# Nanobody variants against a cupin type-2 domain-containing protein

The target, a cupin type-2 domain-containing protein: MDFIPVNETVKTPAERFTGDVYLTMIKTPEPPSRLVASLVRFTPGARTNWHSHAVGQTLHVTEGAGLVVNRDGQVIRMRAGDTVWTPPGEEHWHGGTNTNCMSHLAMLEGPEEGGDGTTWLEPVTDDQYRTAHDA

The starting nanobody, numbered sequentially along its chain: EVQLVESGGGVVQPGGSLRLSCAASGSDFSPDYMYWYRQAAGIERELIATISDDGKTYYVDSVKGRFTISRDNSENTMYLQMNSLRAEDTGLYYCAALRYDILNVGYYWGQGTLVTVSS

Predicted starting complex, target first:
């Protein structure tokens, strides 16, 4: 077994996120595992683009409150201790509330059959974000 | 799109050697991990060796000391040097690659190259 020191926190790219979002890699894949785990921190109003996961994604909130939204307009509000599963192929976005920061673990794995695990789509507009808050 | 192409398979006698190659293509592809798997008839595909982009390696016990994995990051090519081959090493050998990024893990397969060990 190995101790893994705390990795550098990086700012996420603007082409995939709106607002200020920071990521710390927790675990990189180590064969035979294809798992990637990251701690992701959202400032108020910050969020991912729309995206989907070939094998799904587990989100576990560690601090604060946030939301996950799909193309059907479903909104899950999550807070520290909550877990959300986004199933394979479901287009969604997630982020912090408009008033508070949110941190979550993101757990993903590479598809054994091949291909990219994540398909990134368009940014979430301010109107889409506000609509989710009003729902 | 990422493509992996294996080569170097063939027929060899027990105790012989083969060197497999796996070339990764895709103008912006730089895998974090590359893998060799093998599949014998009637058996599920098994991982046999792994190499990271910084040269860290892993081997299953059945190939340790006989097989050596290596990679040339400048040519995006991975190799498997197989020595002291045995009949049980016969199978289809697949190359695989893994790349991870912010909230993404991609995994890619080659078509396989056949290795036959027989007298």
């Amino acid at each position: 077994m190995d101790f893994i020191p705390v990795n550098e926190t990086v700012k996420t790219p603007a082409e995939r996120f709106t607002g200020d979002v920071y990521l710390t890699m927790i675990k990189t894949p180590e064969p035979p595992s294809r798992l990637v785990a990251s701690l992701v921190r959202f400032t108020p109003g910050a969020r991912t683009n729309w995206h989907s996961h070939a094998v799904g994604q587990t989100l576990h909130v560690t601090e604060g409150a946030g939301l996950v939204v799909n193309r059907d307009g479903q909104v899950i509000r999550m807070r520290a201790g909550d877990t959300v599963w986004t199933p394979p192929g479901e287009e969604h976005w997630h982020g912090g509330t408009n008033t508070n920061c949110m941190s979550h673990l993101a757990m993903l794995e590479g598809p054994e059959e091949g291909g990219d695990g994540t398909t990134w789509l368009e940014p979430v507009t301010d109107d889409q974000y506000r609509t989710a808050h009003d729902a | 799109e990422v493509q992996l192409v294996e080569s170097g398979g063939g027929v060899v006698q027990p105790g012989g050697s083969l060197r497999l190659s796996c070339a990764a293509s895709g103008s912006d592809f730089s895998p974090d991990y590359m893998y060799w798997y093998r599949q014998a008839a009637g058996i599920e595909r098994e991982l046999i060796a792994t190499i990271s982009d910084d040269g860290k390696t892993y081997y299953v016990d059945s190939v340790k000391g006989r097989f050596t994995i290596s990679r040339d990051n400048s040519e995006n090519t991975m190799y498997l040097q197989m020595n002291s081959l045995r009949a049980e090493d016969t199978g289809l050998y697949y190359c695989a690659a893994l790349r991870y990024d912010i909230l993404n893990v991609g995994y890619y397969w080659g078509q396989g190259t056949l290795v036959t060990v027989s007298s």

All structures and binding effects described here are predicted by computation, not measured in a laboratory.

## Around the target's proline-rich loop

What does p.Tyr107Phe, in the binder's CDR3, do?

It gives a better predicted binder, which replaces the starting design as the incumbent, the best so far. Either ring lies against target Arg34, and the backbone hydrogen bond to target Gly115 persists. Contact with target Glu112 drops out here, while binder Val105 reaches target Leu108. The hydroxyl has no evident bonding partner, so removing it may lower the cost of shedding water.

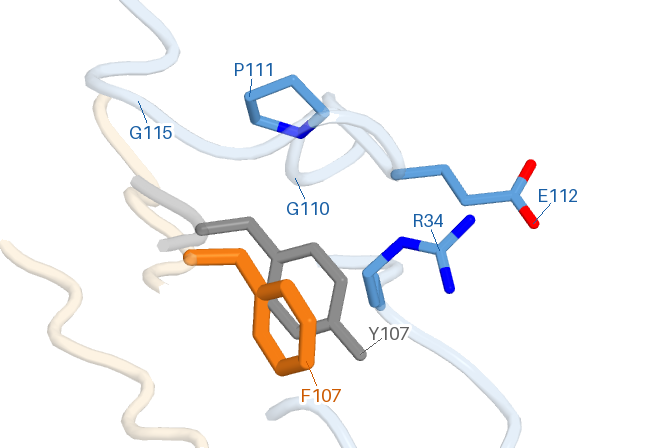
The p.Tyr107Phe site, with the old side chain gray, the new one orange, and target residues including Arg34, Glu112 and Gly115 blue. Here and below, any dashes link polar atoms that lie close in one sampled model; the discussion ignores those that don't recur across predictions.

How do p.Tyr35Met in CDR1 and p.Thr50Ile in CDR2 fare together?

The pair makes a far better predicted binder and is carried forward. Both positions touch target Pro31 before and after, and binder Tyr33 and Val105 gain target Glu30 and Pro29 respectively, though some CDR3 contacts lapse. Nonpolar side chains plausibly suit proline's hydrocarbon ring better than hydroxyl-bearing ones, but neither replacement can be credited alone.

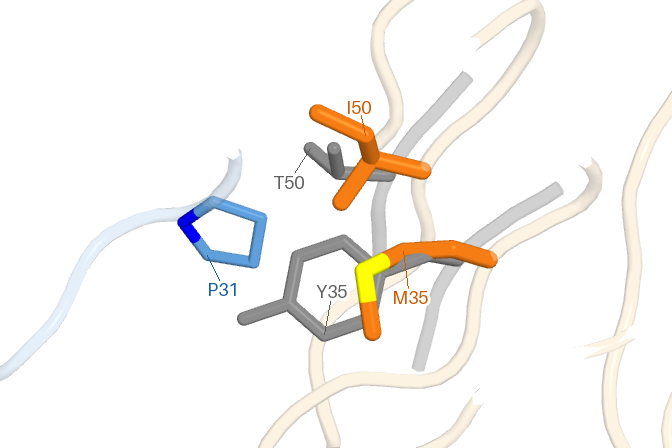
Replacements p.Tyr35Met and p.Thr50Ile beside target Pro31.

## The middle of CDR3

What follows from combining p.Leu103Met with p.Val105Asp?

The variant is a far poorer predicted binder, so the incumbent stays. Binder Leu103 normally nestles among target Phe17, Leu23, Leu108 and Trp120, and binder Val105 against target Pro29, Val36 and Gly110. The variant cannot be placed reliably on the target, leaving its contacts unknown. Burying aspartate's charge is a plausible penalty, although methionine may contribute.

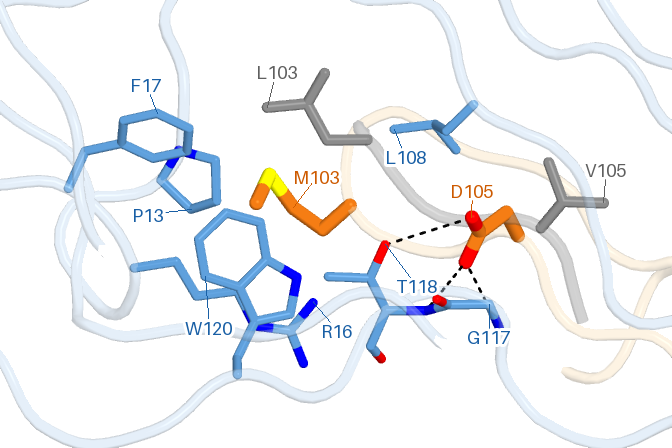
Replacements p.Leu103Met and p.Val105Asp, with target Phe17, Leu108, Gly117 and Trp120.

Does adding a methyl group through p.Gly106Ala matter?

Predicted binding is about the same, and glycine is kept. It only grazes the target loop from Gly115 to Gly117, whereas alanine rests against target Asp116. That aspartate gains a hydrogen bond from binder Asn104 and loses its bond from binder Tyr108, so the changes may cancel.

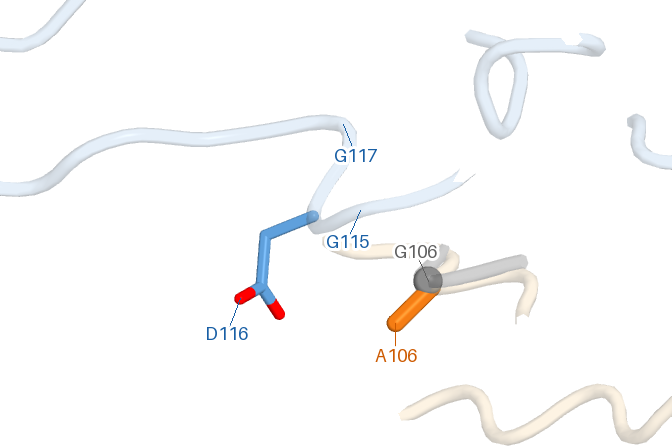
Replacement p.Gly106Ala alongside target Gly115, Asp116 and Gly117.

What about shortening a side chain with p.Ile102Val?

This round yields a comparable predicted binder, and the incumbent keeps isoleucine. Valine preserves the contacts with target Thr12 and Phe17 and also meets target Pro13. Either branched, nonpolar side chain appears adequate for this patch.

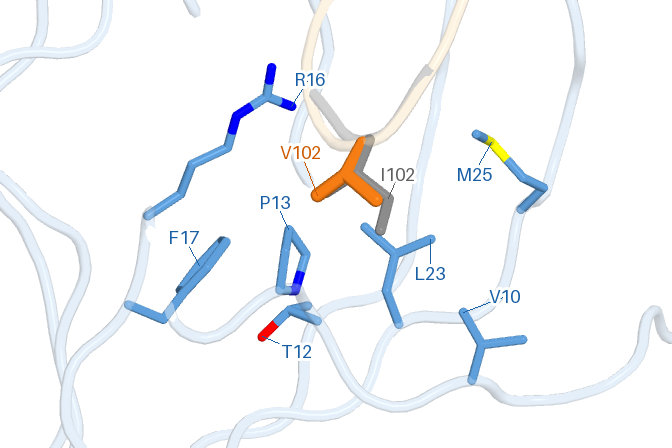
Replacement p.Ile102Val near target Thr12, Pro13 and Phe17.

## Side chains facing target Pro29, Pro31 and Arg34

What happens when p.Met35Trp in CDR1 accompanies p.Val105Leu in CDR3?

The result is a far poorer predicted binder, and neither is kept. Tryptophan still meets target Pro31, and leucine adds target Glu109 to valine's contacts. Elsewhere, binder Leu47, Leu98 and Leu103 lose target Pro32, Arg34 and Leu108 respectively. The added bulk may displace neighbours, though this round cannot apportion the effect.

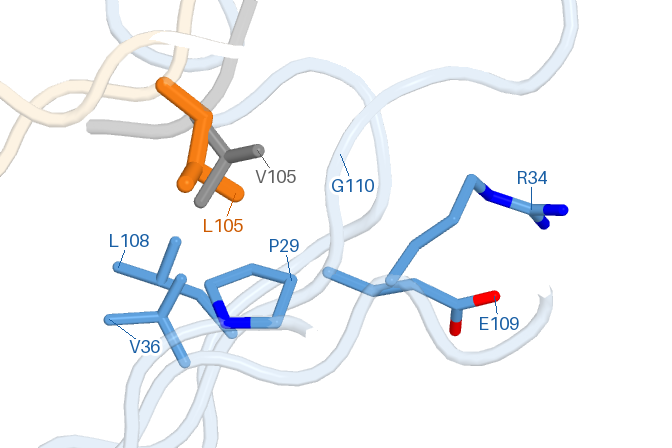
Replacement p.Val105Leu among target Pro29, Val36, Glu109 and Gly110.

How does the CDR3 pair p.Leu98Ile and p.Tyr100Leu compare with the incumbent?

It makes a far poorer predicted binder and is set aside. Binder position 98 keeps target Pro29 but trades Arg34 for Pro31. At binder position 100, leucine retains target Thr28 and Pro29 without reaching Met25 as tyrosine does. Binder Tyr33 also leaves target Glu30 and Pro31 and bonds to Thr28. Altered branching, the missing ring or both may spoil the fit.

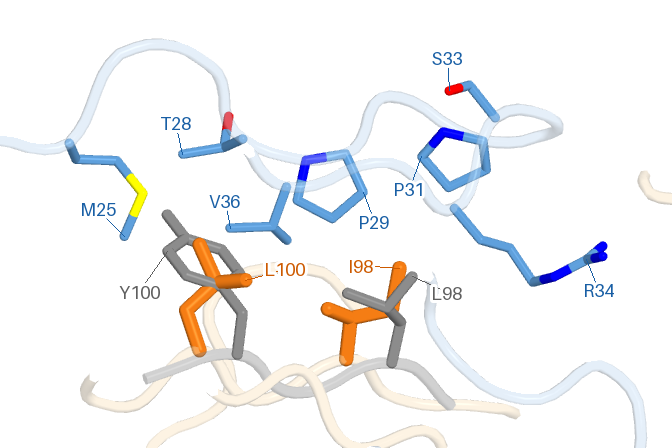
Replacements p.Leu98Ile and p.Tyr100Leu, with target Met25, Pro29, Pro31 and Arg34.

What does p.Val105Leu do on its own?

Alone it gives a poorer predicted binder, so valine stays. Leucine keeps the backbone hydrogen bond to target Gly117 and adds target Leu108 and Glu109, but binder Leu103 loses target Leu23 and Leu108 while gaining Pro13. The longer side chain may crowd its neighbour. The setback is smaller than with p.Met35Trp included, suggesting that tryptophan carries its own cost in that pair.

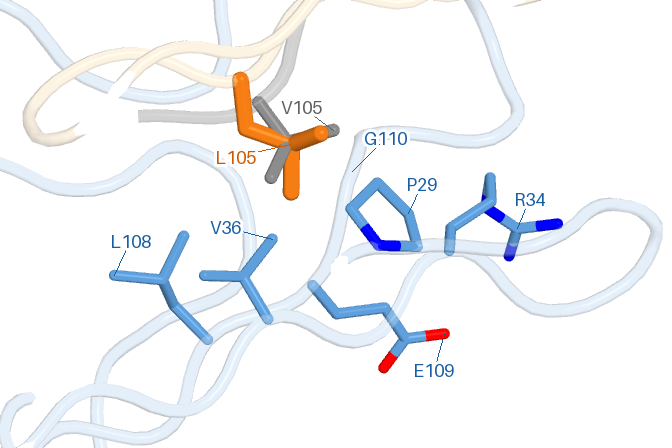
Replacement p.Val105Leu beside target Val36, Leu108 and Glu109.

What is the effect of restoring the hydroxyl with p.Phe107Tyr?

The reversal is a poorer predicted binder, and phenylalanine remains. Tyrosine holds target Arg34 and the backbone bond to target Gly115, but lacks the contact with target Glu112 that phenylalanine makes in this incumbent. That contact shifts the opposite way in the first round, so it cannot explain both results. A cost of the hydroxyl itself would fit both.

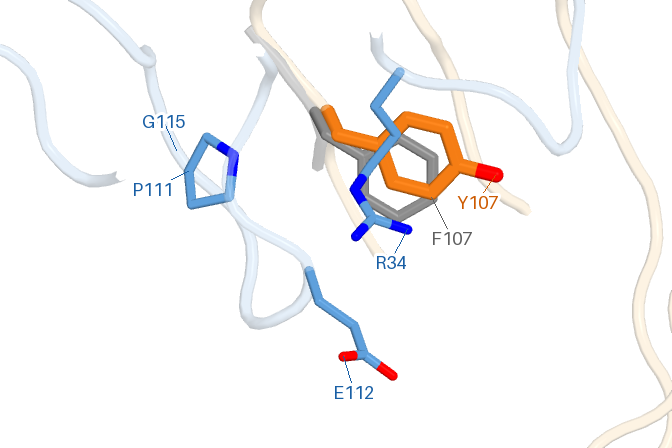
Replacement p.Phe107Tyr next to target Arg34, Glu112 and Gly115.

What comes of redistributing bulk in CDR3 with p.Leu98Trp and p.Tyr100Ala?

A far poorer predicted binder results, leaving the incumbent in place. Tryptophan adds target Pro31 to leucine's contacts, while alanine keeps only target Thr28, giving up Met25 and Pro29. Binder Phe107 also loses target Arg34. A large ring at binder position 98 apparently cannot stand in for the one removed, and may itself intrude.

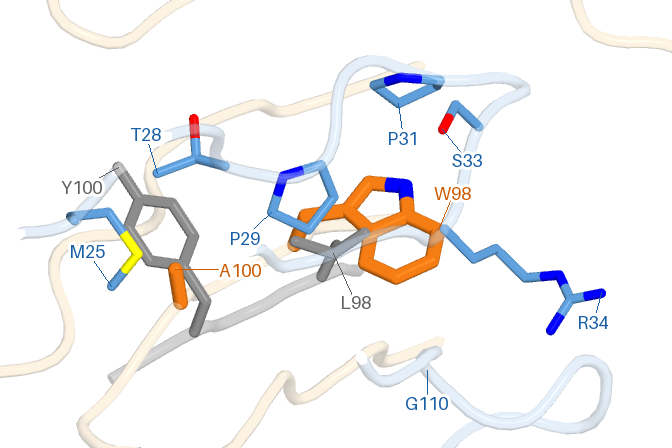
Replacements p.Leu98Trp and p.Tyr100Ala, with target Met25, Thr28, Pro29, Pro31 and Arg34.

How does an aromatic ring fare in p.Val105Tyr?

This variant is a far poorer predicted binder and is dropped. The backbone bond to target Gly117 survives, but the side chain leaves target Val36 and extends to Pro111. Binder Leu98 and Tyr100 lose target Arg34 and Met25 respectively. Together with the leucine result, this suggests a space sized for valine.

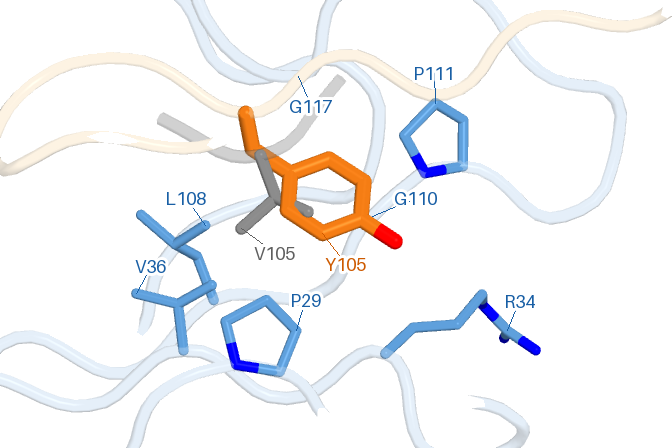
Replacement p.Val105Tyr among target Pro29, Val36, Pro111 and Gly117.

## The flanks of CDR3

Does p.Tyr108Asn change anything?

It is about as good a predicted binder as the incumbent, which is retained. Binder Tyr108 lies against target Gly115 and hydrogen-bonds to Asp116, whereas asparagine makes no lasting contact. Binder Asn104 picks up a bond to that aspartate, which may compensate.

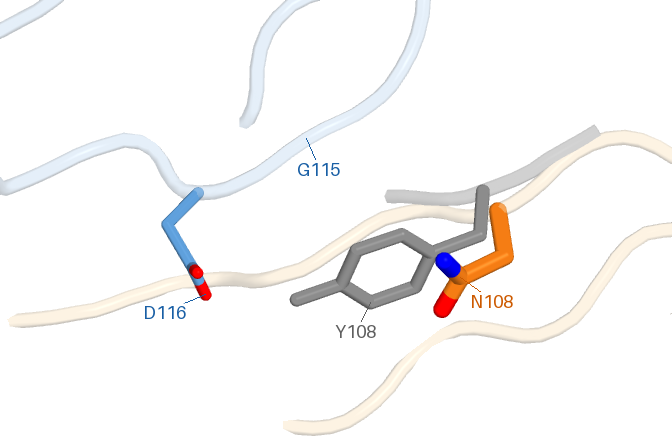
Replacement p.Tyr108Asn near target Gly115 and Asp116.

What happens when p.Leu98Lys introduces a positive charge?

The design becomes a far poorer predicted binder, so leucine stays. Leucine sits against target Pro29 and Arg34, while the lysine variant has no dependable modelled placement. A charged amine between a nonpolar ring and a positive arginine would probably be both poorly hydrated and repelled.

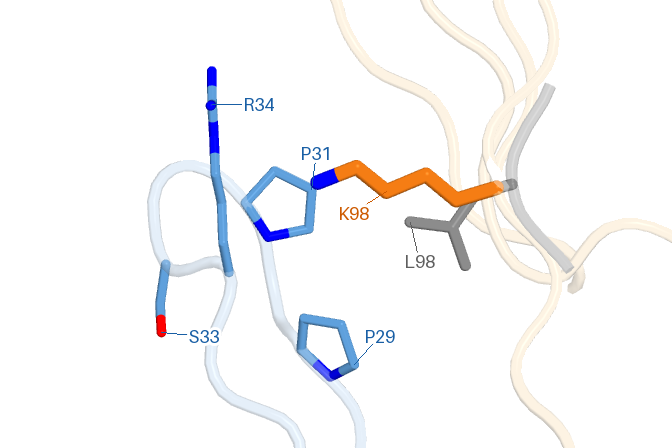
Replacement p.Leu98Lys, with target Pro29, Pro31 and Arg34.

What does p.Tyr100Ser, which keeps a hydroxyl without the ring, do?

It produces a far poorer predicted binder and is not adopted. Serine touches only target Pro29, losing Met25 and Thr28. New hydrogen bonds from binder Tyr33 to target Glu30 and from binder Asn104 to target Asp116 do not make up the difference. This isolated replacement points to tyrosine's broad ring and reach as what matters.

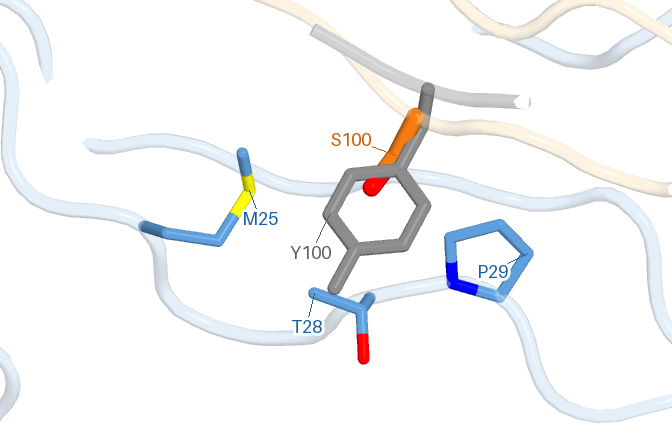
Replacement p.Tyr100Ser beside target Met25, Thr28 and Pro29.

How do the polar replacements p.Leu98Asp and p.Val105Ser fare?

Together they give a far poorer predicted binder, and both are discarded. The original side chains share target Pro29, with leucine also meeting target Arg34 and valine meeting Val36 and Gly110. Aspartate could in principle pair with the arginine, but no trustworthy arrangement of the complex emerges. Lost nonpolar surface at either position is a likely cause.

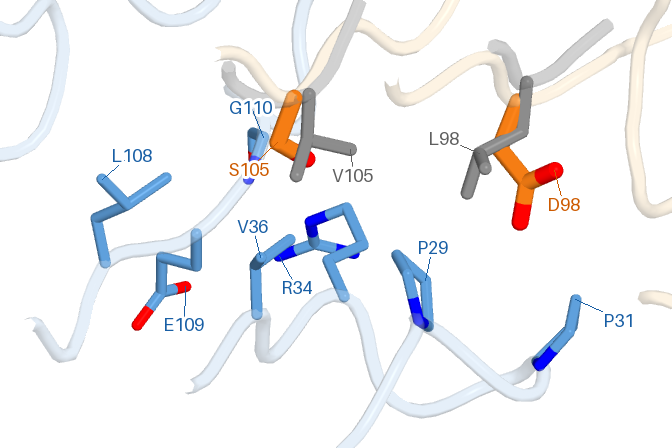
Replacements p.Leu98Asp and p.Val105Ser, with target Pro29, Arg34, Val36 and Gly110.

What if p.Tyr100Leu comes with p.Tyr108Thr?

The incumbent stands, as this is a far poorer predicted binder. Leucine again misses target Met25, and threonine lets go of target Gly115 and Asp116, although binder Arg99 forms a salt bridge with the latter. The earlier single replacements make binder position 100 the likelier source of the loss, but threonine is not tested alone.

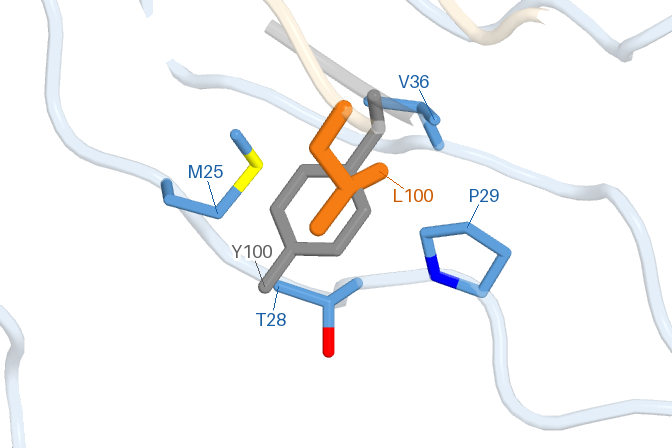
Replacement p.Tyr100Leu near target Met25, Thr28 and Pro29.

## CDR2 and the middle of CDR3

Where does pairing p.Ile50Leu in CDR2 with p.Leu103Asn in CDR3 lead?

It leads to a poorer predicted binder, which is not carried forward. Binder Leu50 only brushes target Pro31. Binder Asn103 keeps target Trp120 and the backbone bond to Thr118, and hydrogen-bonds to target Gln57, but gives up target Phe17, Leu23 and Leu108. The new polar bond seems not to repay the nonpolar contact lost across both sites.

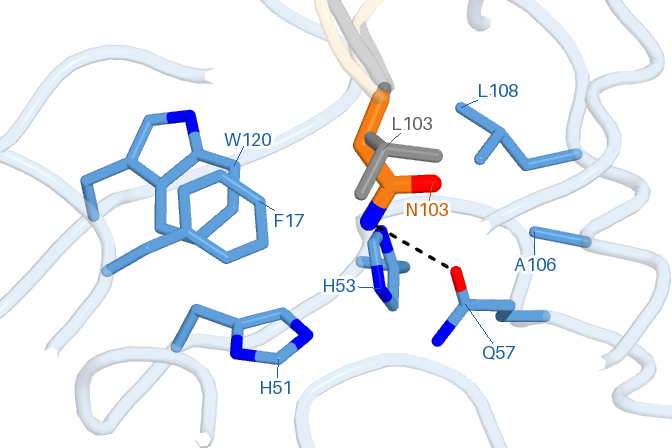
Replacement p.Leu103Asn among target Phe17, Gln57, Leu108 and Trp120.

What do p.Tyr58Thr in CDR2 and p.Asp101Thr in CDR3 do together?

They make a better predicted binder, which becomes the incumbent. Binder position 58 has no persistent target contact either way, and position 101 exchanges a salt bridge with target Arg16 for a glancing touch on Met25. Binder Ile102 gains target Val10, Leu23 and Met25, while binder Leu103 loses target Leu23, Leu108 and its backbone bond to Thr118. The loop may settle more favorably, but these mixed changes do not clearly explain the gain or single out either replacement.

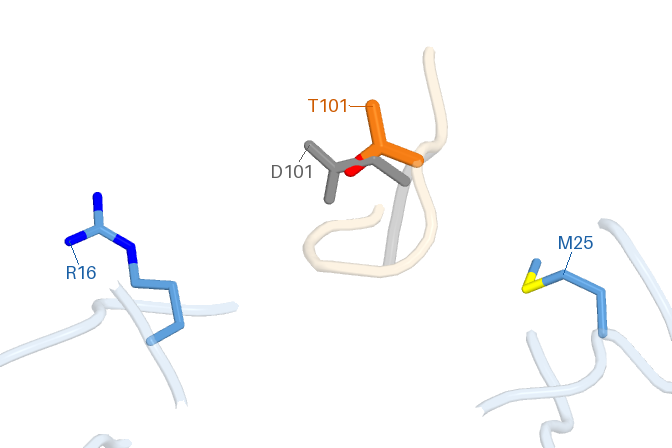
Replacement p.Asp101Thr beside target Arg16 and Met25.

## The whole interface

Which design is best overall?

The incumbent carrying p.Tyr35Met, p.Thr50Ile, p.Tyr58Thr, p.Asp101Thr and p.Tyr107Phe is a far better predicted binder than the starting nanobody, and its interface is modelled with confidence.

Its sequence is: EVQLVESGGGVVQPGGSLRLSCAASGSDFSPDYMMWYRQAAGIERELIAIISDDGKTTYVDSVKGRFTISRDNSENTMYLQMNSLRAEDTGLYYCAALRYTILNVGFYWGQGTLVTVSS

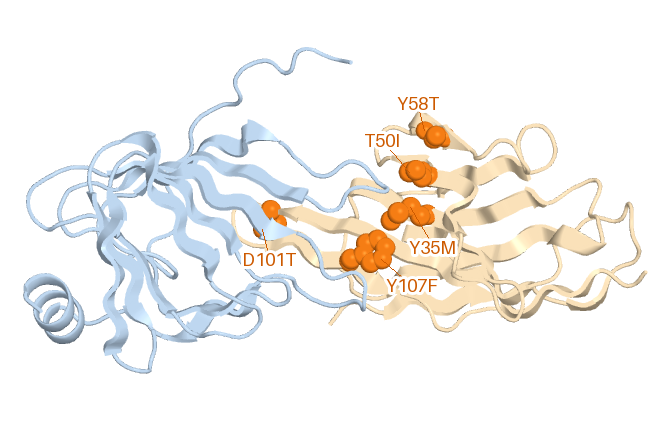
The whole final complex, with the target pale blue, the binder pale orange and the side chains that differ from the start as orange spheres.

What does this target want from a binder?

The predictions favor well-fitted, largely nonpolar side chains around the target's proline-rich loop. Binder Met35 and Ile50 cover target Pro31, binder Leu98 spans target Pro29 and Arg34, and the ring of binder Tyr100 reaches across target Met25, Thr28 and Pro29. Against target Arg34, binder position 107 does better as phenylalanine than as tyrosine.

In the middle of CDR3, they favor isoleucine or valine at 102, leucine at 103 beside target Phe17 and Trp120, and a compact valine at 105 against target Val36. Hydrogen bonds from binder Asn104 and from the backbones of Val105 and Phe107 fasten CDR3 along the target's Gly115 to Thr118 stretch. Binder position 106 tolerates alanine and 108 tolerates asparagine, while threonines at 58 and 101 are supported only as a pair.

The predictions argue against charge at binder position 98, removing the ring at 100 and enlarging 105. Paired replacements also caution against tryptophan at 35 and polar residues at 103 or 105. An added contact or hydrogen bond is a poor guide by itself, since several poorer predicted binders gain one while their neighbouring side chains lose their fit.